Client: The target is Immunity protein 74 of a polymorphic toxin system from Pseudomonadota, possibly just one domain: MTYTVLMVSRGEIVLSDGKRTVRAPGEALSSGVDNGPAFVVYVDSMKYVEPQGDGETIDNATREAVISAITDYFLSRRTTVDFES

The starting nanobody is: QVQLQESGGGLVQAGGSLRLSCAASERFFDNNAFGWFRQGPGKEREFAAAIIWSDGKTYYADSVKGRFTISRDNDKNTVYLQMNSLKPDDTAVYYCAANLFDVLDPDFLKRAMAYWGQGTQVTVSS

Predicted complex (target, then binder):
Amino acid sequence: MTYTVLMVSRGEIVLSDGKRTVRAPGEALSSGVDNGPAFVVYVDSMKYVEPQGDGETIDNATREAVISAITDYFLSRRTTVDFES
Amino acid sequence: QVQLQESGGGLVQAGGSLRLSCAASERFFDNNAFGWFRQGPGKEREFAAAIIWSDGKTYYADSVKGRFTISRDNDKNTVYLQMNSLKPDDTAVYYCAANLFDVLDPDFLKRAMAYWGQGTQVTVSS
Repeated sequence: MTYTVLMVSRGEIVLSDGKRTVRAPGEALSSGVDNGPAFVVYVDSMKYVEPQGDGETIDNATREAVISAITDYFLSRRTTVDFES
Repeated sequence: QVQLQESGGGLVQAGGSLRLSCAASERFFDNNAFGWFRQGPGKEREFAAAIIWSDGKTYYADSVKGRFTISRDNDKNTVYLQMNSLKPDDTAVYYCAANLFDVLDPDFLKRAMAYWGQGTQVTVSS
């Protein structure tokens, strides 16, 4: 499964693999993009959301795919992201 | 903290033109989205136009396509909304908004906006 980032806001990232949608809560960091990570994701709070989900926690395979997609998104924008448990 | 300041609103007759400006207090680069939203009397705030800073890609609500043009000036960190062929239904408070990151699906434009201006009134008379 391959997730694509659809949106990054101040407090969340939304991703989809074309079948399911995941909401990854987090925080945009106020430091500049080139001064350190631009965002921190709270990995234990990631959930499947509508239309196919109802707020249930994602499984480990999806967690790995989502982390990879988020990491690649920020790397392609020449910055980094932190993940917190 | 980013501050957004709109200017250029006012009273204009139907068929006329106005140009709105939105100046941002901080430099935005590469992964920013800017937009104009409007709220007419008795209506919810609605999307009008947006521009992605990095590639200049633009989006318009159907109600304004062909009449409104969003543009930017990278050196001045300013976004413009050129409004032509104005109609009474365009009467609204116009808000500039910005996100620090990409919006890759335009359905998320309003939800993603992190910073909002105070608004500028546009009134189009018959």

How does it sit?

Consultant: Every structure and binding outcome here is computed, not measured. Numbering is sequential along each chain, not an antibody scheme.

The binder lays CDR3 along a target strand. Its Leu104 and Asp105 make backbone hydrogen bonds with target Leu6, and Asn99 bonds to the backbone of target Val8. Binder Phe101, Phe108, Arg111 and Ala112 pack around that strand, while Asp102 and CDR1's Asn31 reach a target helix.

Client: How would F101Y/D102Y/A114T fare against this design?

Consultant: Likely far worse, with no reliable pose. Binder Phe101 sits among target Val8, Ala28, Ala38, Phe39 and Phe74, where a hydroxyl may be unwelcome. Tyrosine at 102 cannot keep aspartate's salt bridge to target Arg77, while Ala114 only grazes target Arg10. The mutations' effects cannot be separated.

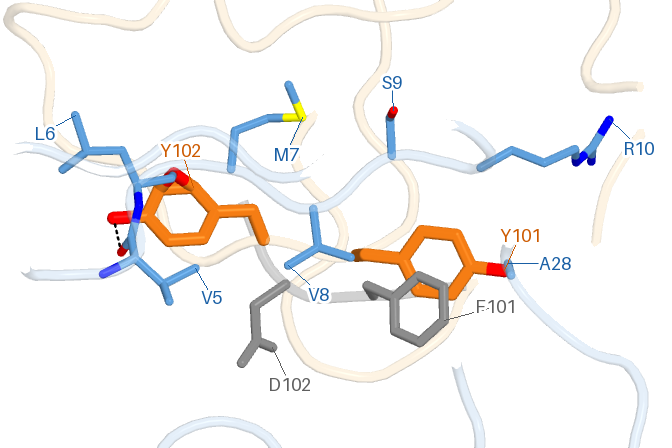
F101Y and D102Y near target Val8 and Ala28, with old side chains gray, new ones orange and target residues blue. Only one of the repeated predictions is pictured each time, with dashes for its possible hydrogen bonds; some don't hold up in repeat predictions, and the text doesn't count them.

Client: Is binding up, down or flat after D102G alone?

Consultant: Predicted sharply down. Binder Asp102 hydrogen-bonds to and packs against Tyr73 and pairs with Arg77, both on the target helix. Glycine removes the carboxylate and loosens the backbone, either of which could explain why no dependable pose remains.

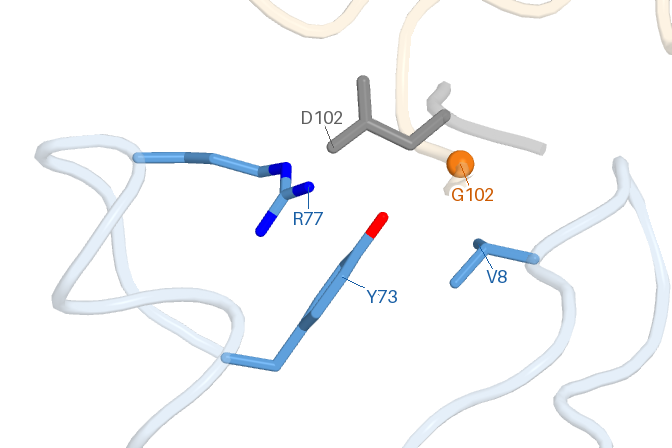
D102G beside target Val8, Tyr73 and Arg77.

Client: Does L104P/L109I make a better binder?

Consultant: No, a worse one is predicted, with an uncertain pose. Proline lacks the amide hydrogen, which might disturb binder Leu104's backbone bond with target Leu6. Binder Leu109 has no lasting target contact but could support the loop. Either mutation might be responsible.

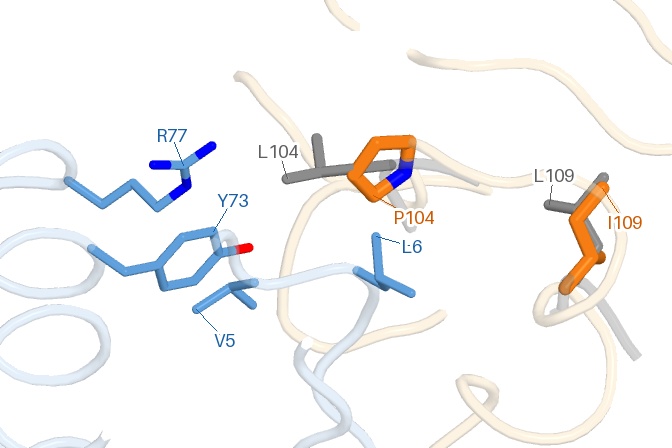
L104P and L109I, with target Val5, Leu6, Tyr73 and Arg77.

Client: How would L104P/F108Y/A114D fare?

Consultant: Likely better, and it becomes the working design. Binder Pro104 loses the backbone bond but still packs against target Leu6, so proline is tolerable in this company. Tyr108 keeps phenylalanine's contacts with target Leu6, Met7 and Val14. Where alanine hardly reached, Asp114 packs against target Ser9 and Arg10 and bonds to Arg10's backbone. An acid plausibly suits that basic neighbour, but no mutation earns the credit alone.

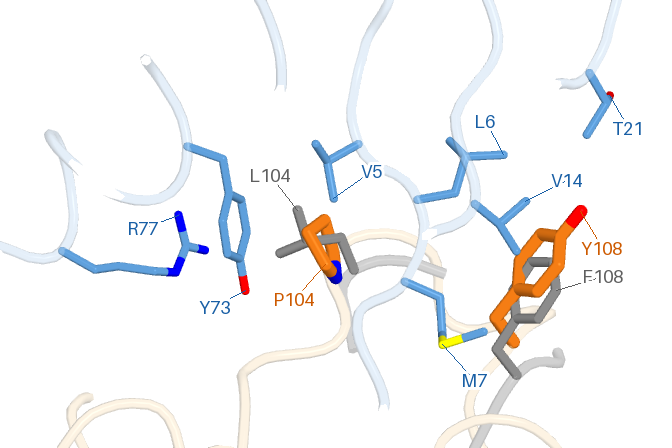
F108Y and L104P, with target Leu6, Met7 and Val14.

Client: Up, down or flat after F29S?

Consultant: Up, by prediction, so Ser29 joins the working design. Binder Phe29, in CDR1, only brushes target Ser31, and serine makes no persistent contact. The contacts do not explain this gain.

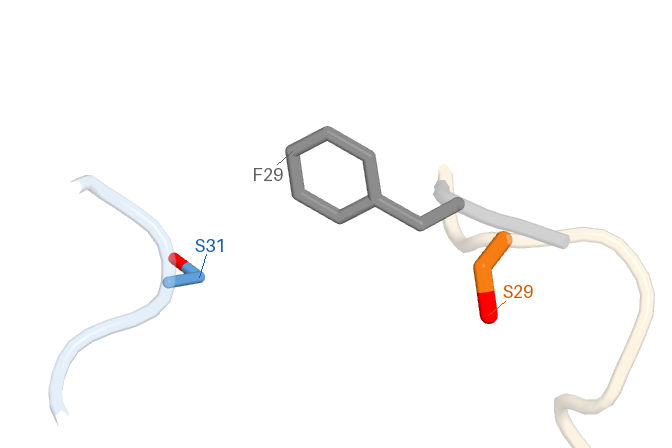
F29S near target Ser31.

Client: Does V103M/Y108M/R111N improve on that?

Consultant: No, predicted binding is far worse and the pose unresolved. Binder Val103 only skims the strand, but the other mutations remove Tyr108's ring and Arg111's salt bridge to target Glu12. Both residues also pack against target Met7. Any relief of repulsion between binder Arg111 and target Arg23 apparently fails to compensate.

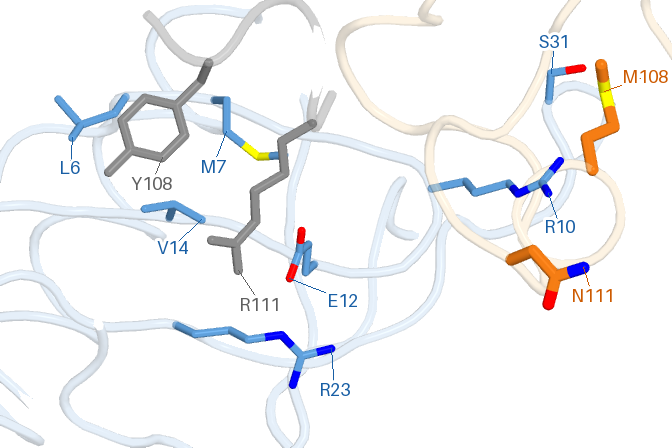
Y108M and R111N overlaid on the working design's pose, with target Met7, Glu12, Val14 and Arg23.

Client: How would F34L/F101L compare?

Consultant: Likely better, and both enter the working design. Binder position 34 has no steady target contact with either side chain. By this stage Phe101 touches target Val8, Ser9, Ala28 and Phe39; leucine keeps the first two and trades the others for Arg10. A smaller hydrophobic group may fit the strand better, though F34L could contribute indirectly.

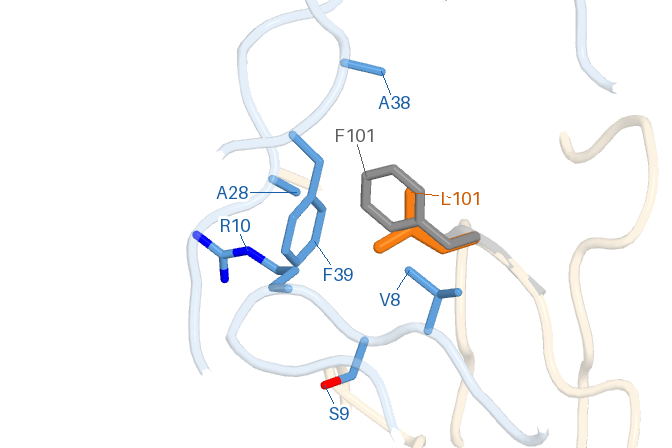
F101L among target Val8, Ser9, Arg10, Ala28 and Phe39.

Client: Which way does binding go after K57S/D102G?

Consultant: Steeply down in the prediction, without a trustworthy pose. Binder Lys57, in CDR2, makes no stable contact. Asp102 now has a backbone bond with target Val8 alongside its helix contacts. Since D102G was damaging alone, it is the likelier cause.

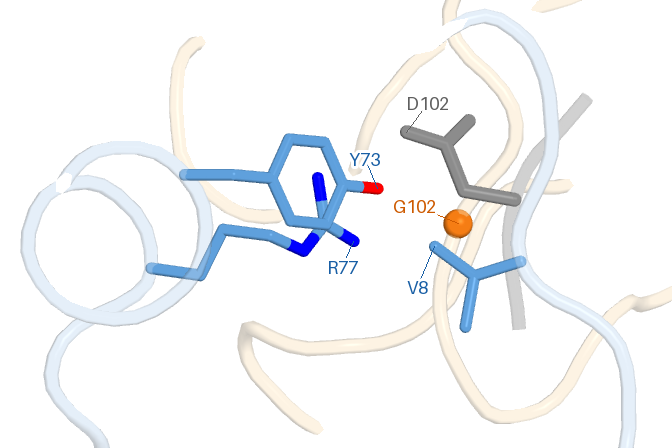
D102G with target Val8, Tyr73 and Arg77.

Client: Does D105M/Y115W make a better binder?

Consultant: No, a much worse one is expected, with no settled pose. Binder Asp105 bonds to target Leu6 through its backbone, which methionine could do too, so aspartate may help shape the loop. Binder Tyr115 lies against target Arg10, where tryptophan could be too bulky. Neither explanation is tested separately.

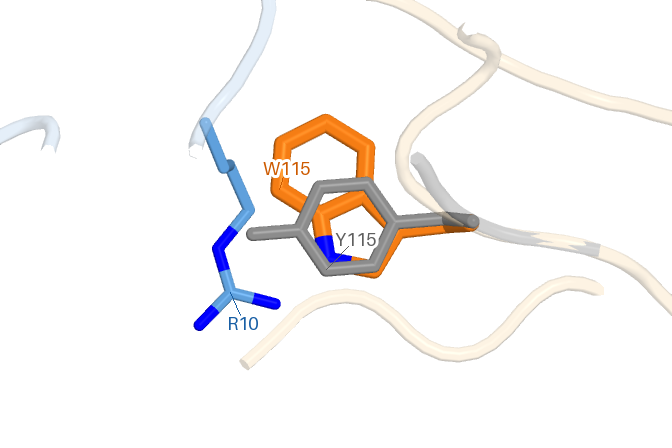
Y115W overlaid on the working design's pose, beside target Arg10.

Client: How would L101F/D102S/A112S fare?

Consultant: Likely far worse, with no convincing placement. Phenylalanine returns to binder position 101, where it was compatible with a pose earlier. Ser102 could hydrogen-bond but offers target Arg77 no charge, and Ser112 puts a hydroxyl where alanine meets the greasy target Met7. Both serines are plausible liabilities.

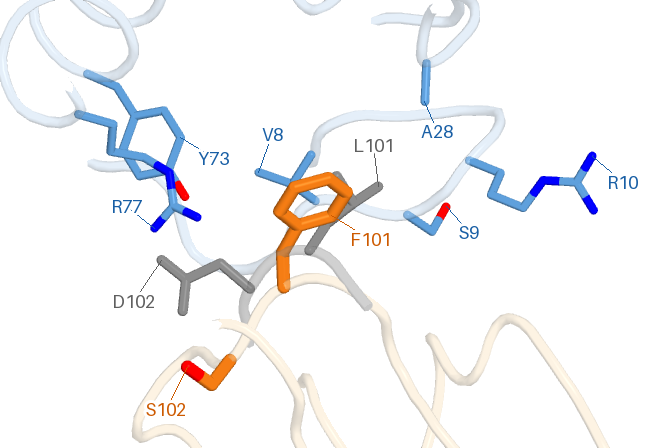
L101F and D102S overlaid on the working design's pose, with target Val8, Tyr73 and Arg77.

Client: Up, down or flat after Y108V/D114Y/Y115N?

Consultant: Far down, as modelled, and the pose is unreliable. Valine probably cannot span target Leu6, Met7 and Val14 as binder Tyr108 does. The other mutations remove both the acid and the existing ring beside target Arg10, so two patches are disturbed together.

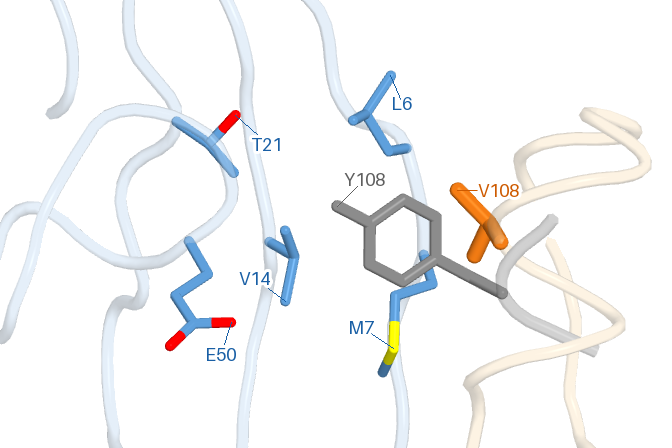
Y108V overlaid on the working design's pose, with target Leu6, Met7 and Val14.

Client: Is D102S/D114K an improvement?

Consultant: No, expected binding is far worse, with no clear pose. Binder position 102 again loses its charge opposite target Arg77, and Lys114 puts a positive charge near target Arg10. Both changes plausibly clash with what these basic sites prefer.

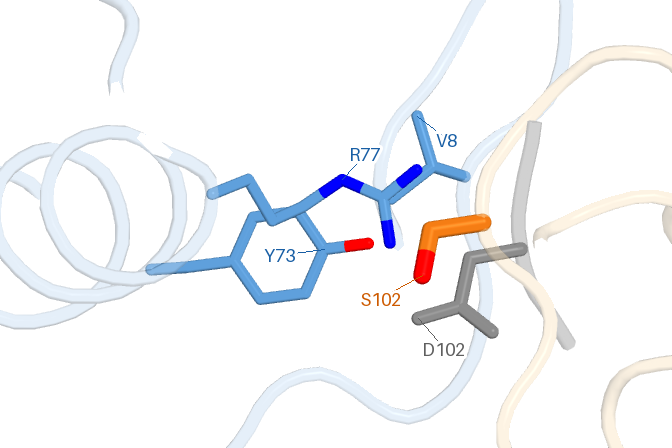
D102S overlaid on the working design's pose, with target Val8, Tyr73 and Arg77.

Client: How would N99Y/D114G compare with the working design?

Consultant: Likely much worse, with no firm placement. Binder Asn99 bonds to the backbone of target Val8, where a large ring may not fit. Glycine strips away the side chain Asp114 sets against target Ser9 and Arg10. Either loss could loosen this end of the strand.

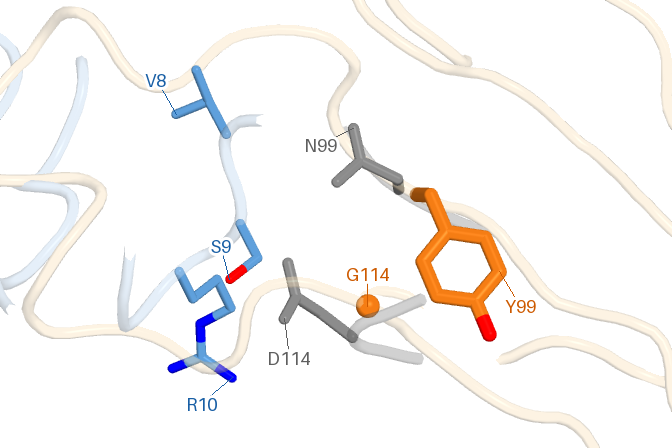
N99Y and D114G overlaid on the working design's pose, with target Val8, Ser9 and Arg10.

Client: Where does binding go after D102I/Y108L?

Consultant: Predicted far down, leaving the pose in doubt. Binder Ile102 has no polar side chain for target Tyr73 or Arg77, and Leu108 replaces a flat ring with a branched group over target Leu6, Met7 and Val14. Hydrophobicity alone seems insufficient, though the two effects are entangled.

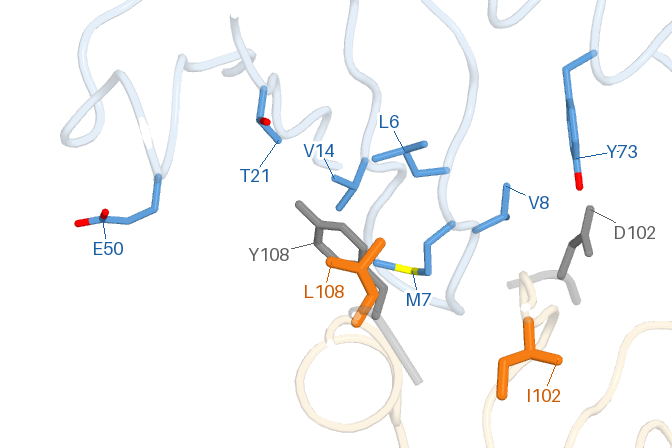
D102I and Y108L, with target Leu6, Met7, Val14 and Tyr73.

Client: Does V103I/Y108F/D114T bind better?

Consultant: No, far worse by prediction, with no dependable pose. The chemistry changes modestly: binder Val103, just touching target Leu6 and Met7, gains a carbon, Tyr108 loses its hydroxyl, and position 114 loses its charge beside target Arg10. This mutant cannot say which matters.

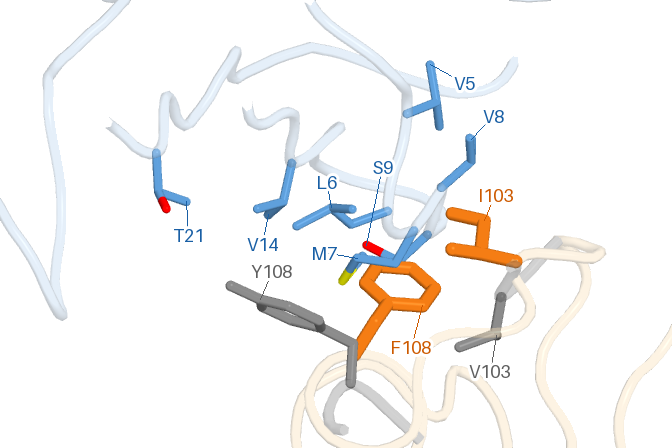
Y108F and V103I overlaid on the working design's pose, with target Leu6, Met7 and Val14.

Client: How would Y108F fare alone?

Consultant: Likely far worse, again without a reliable pose, so it could account for the previous result. The hydroxyl seems important here, yet binder Tyr108 shows no hydrogen bond to the target, and Phe108 packed against the same residues in the starting design. The contacts leave this unexplained, and the preference may depend on the other mutations acquired.

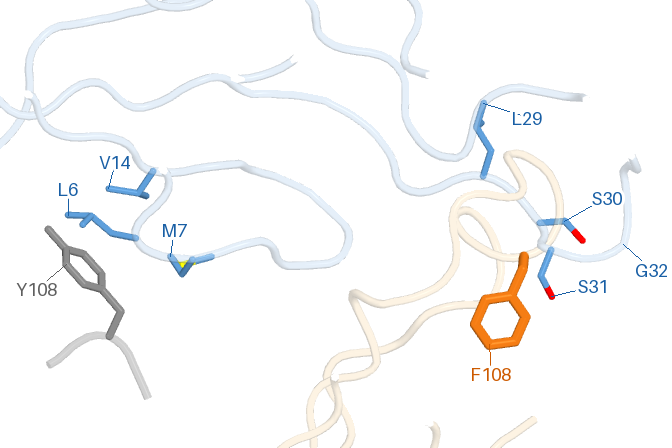
Y108F overlaid on the working design's pose, with target Leu6, Met7 and Val14.

Client: Which design is best overall?

Consultant: The one carrying F29S/F34L/F101L/L104P/F108Y/A114D, predicted to bind far better than the start, with a confidently modelled interface: QVQLQESGGGLVQAGGSLRLSCAASERFSDNNALGWFRQGPGKEREFAAAIIWSDGKTYYADSVKGRFTISRDNDKNTVYLQMNSLKPDDTAVYYCAANLLDVPDPDYLKRAMDYWGQGTQVTVSS

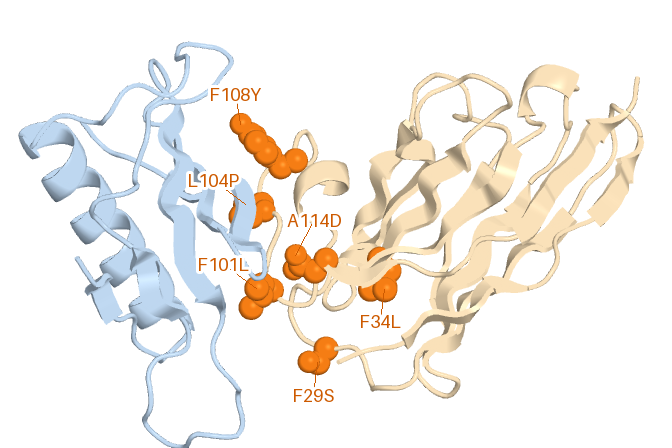
The whole final complex, with the target pale blue, the binder pale orange and side chains that differ from the start as orange spheres.

Client: What does this target want from a binder?

Consultant: The predictions favor a CDR3 that follows the target strand from Leu6 to Arg10, bonding to its backbone through binder Asn99, Asp102, Asp105 and Asp114. The clearest side-chain preferences are Asp102, facing target Tyr73 and Arg77, and, in this loop, Tyr108 over target Leu6, Met7 and Val14.

With less certainty, because they were changed only in combination, the predictions favor hydrophobic Leu101 and Pro104 along the strand, small Ala112 against target Met7, Arg111 opposite target Glu12, and Asp114 and Tyr115 beside target Arg10. In CDR1, serine is preferred to phenylalanine at 29.

Avoid removing the acid at binder position 102 or replacing Tyr108, even with phenylalanine, and be wary of positive charge at 114 or extra bulk at 99 and 115.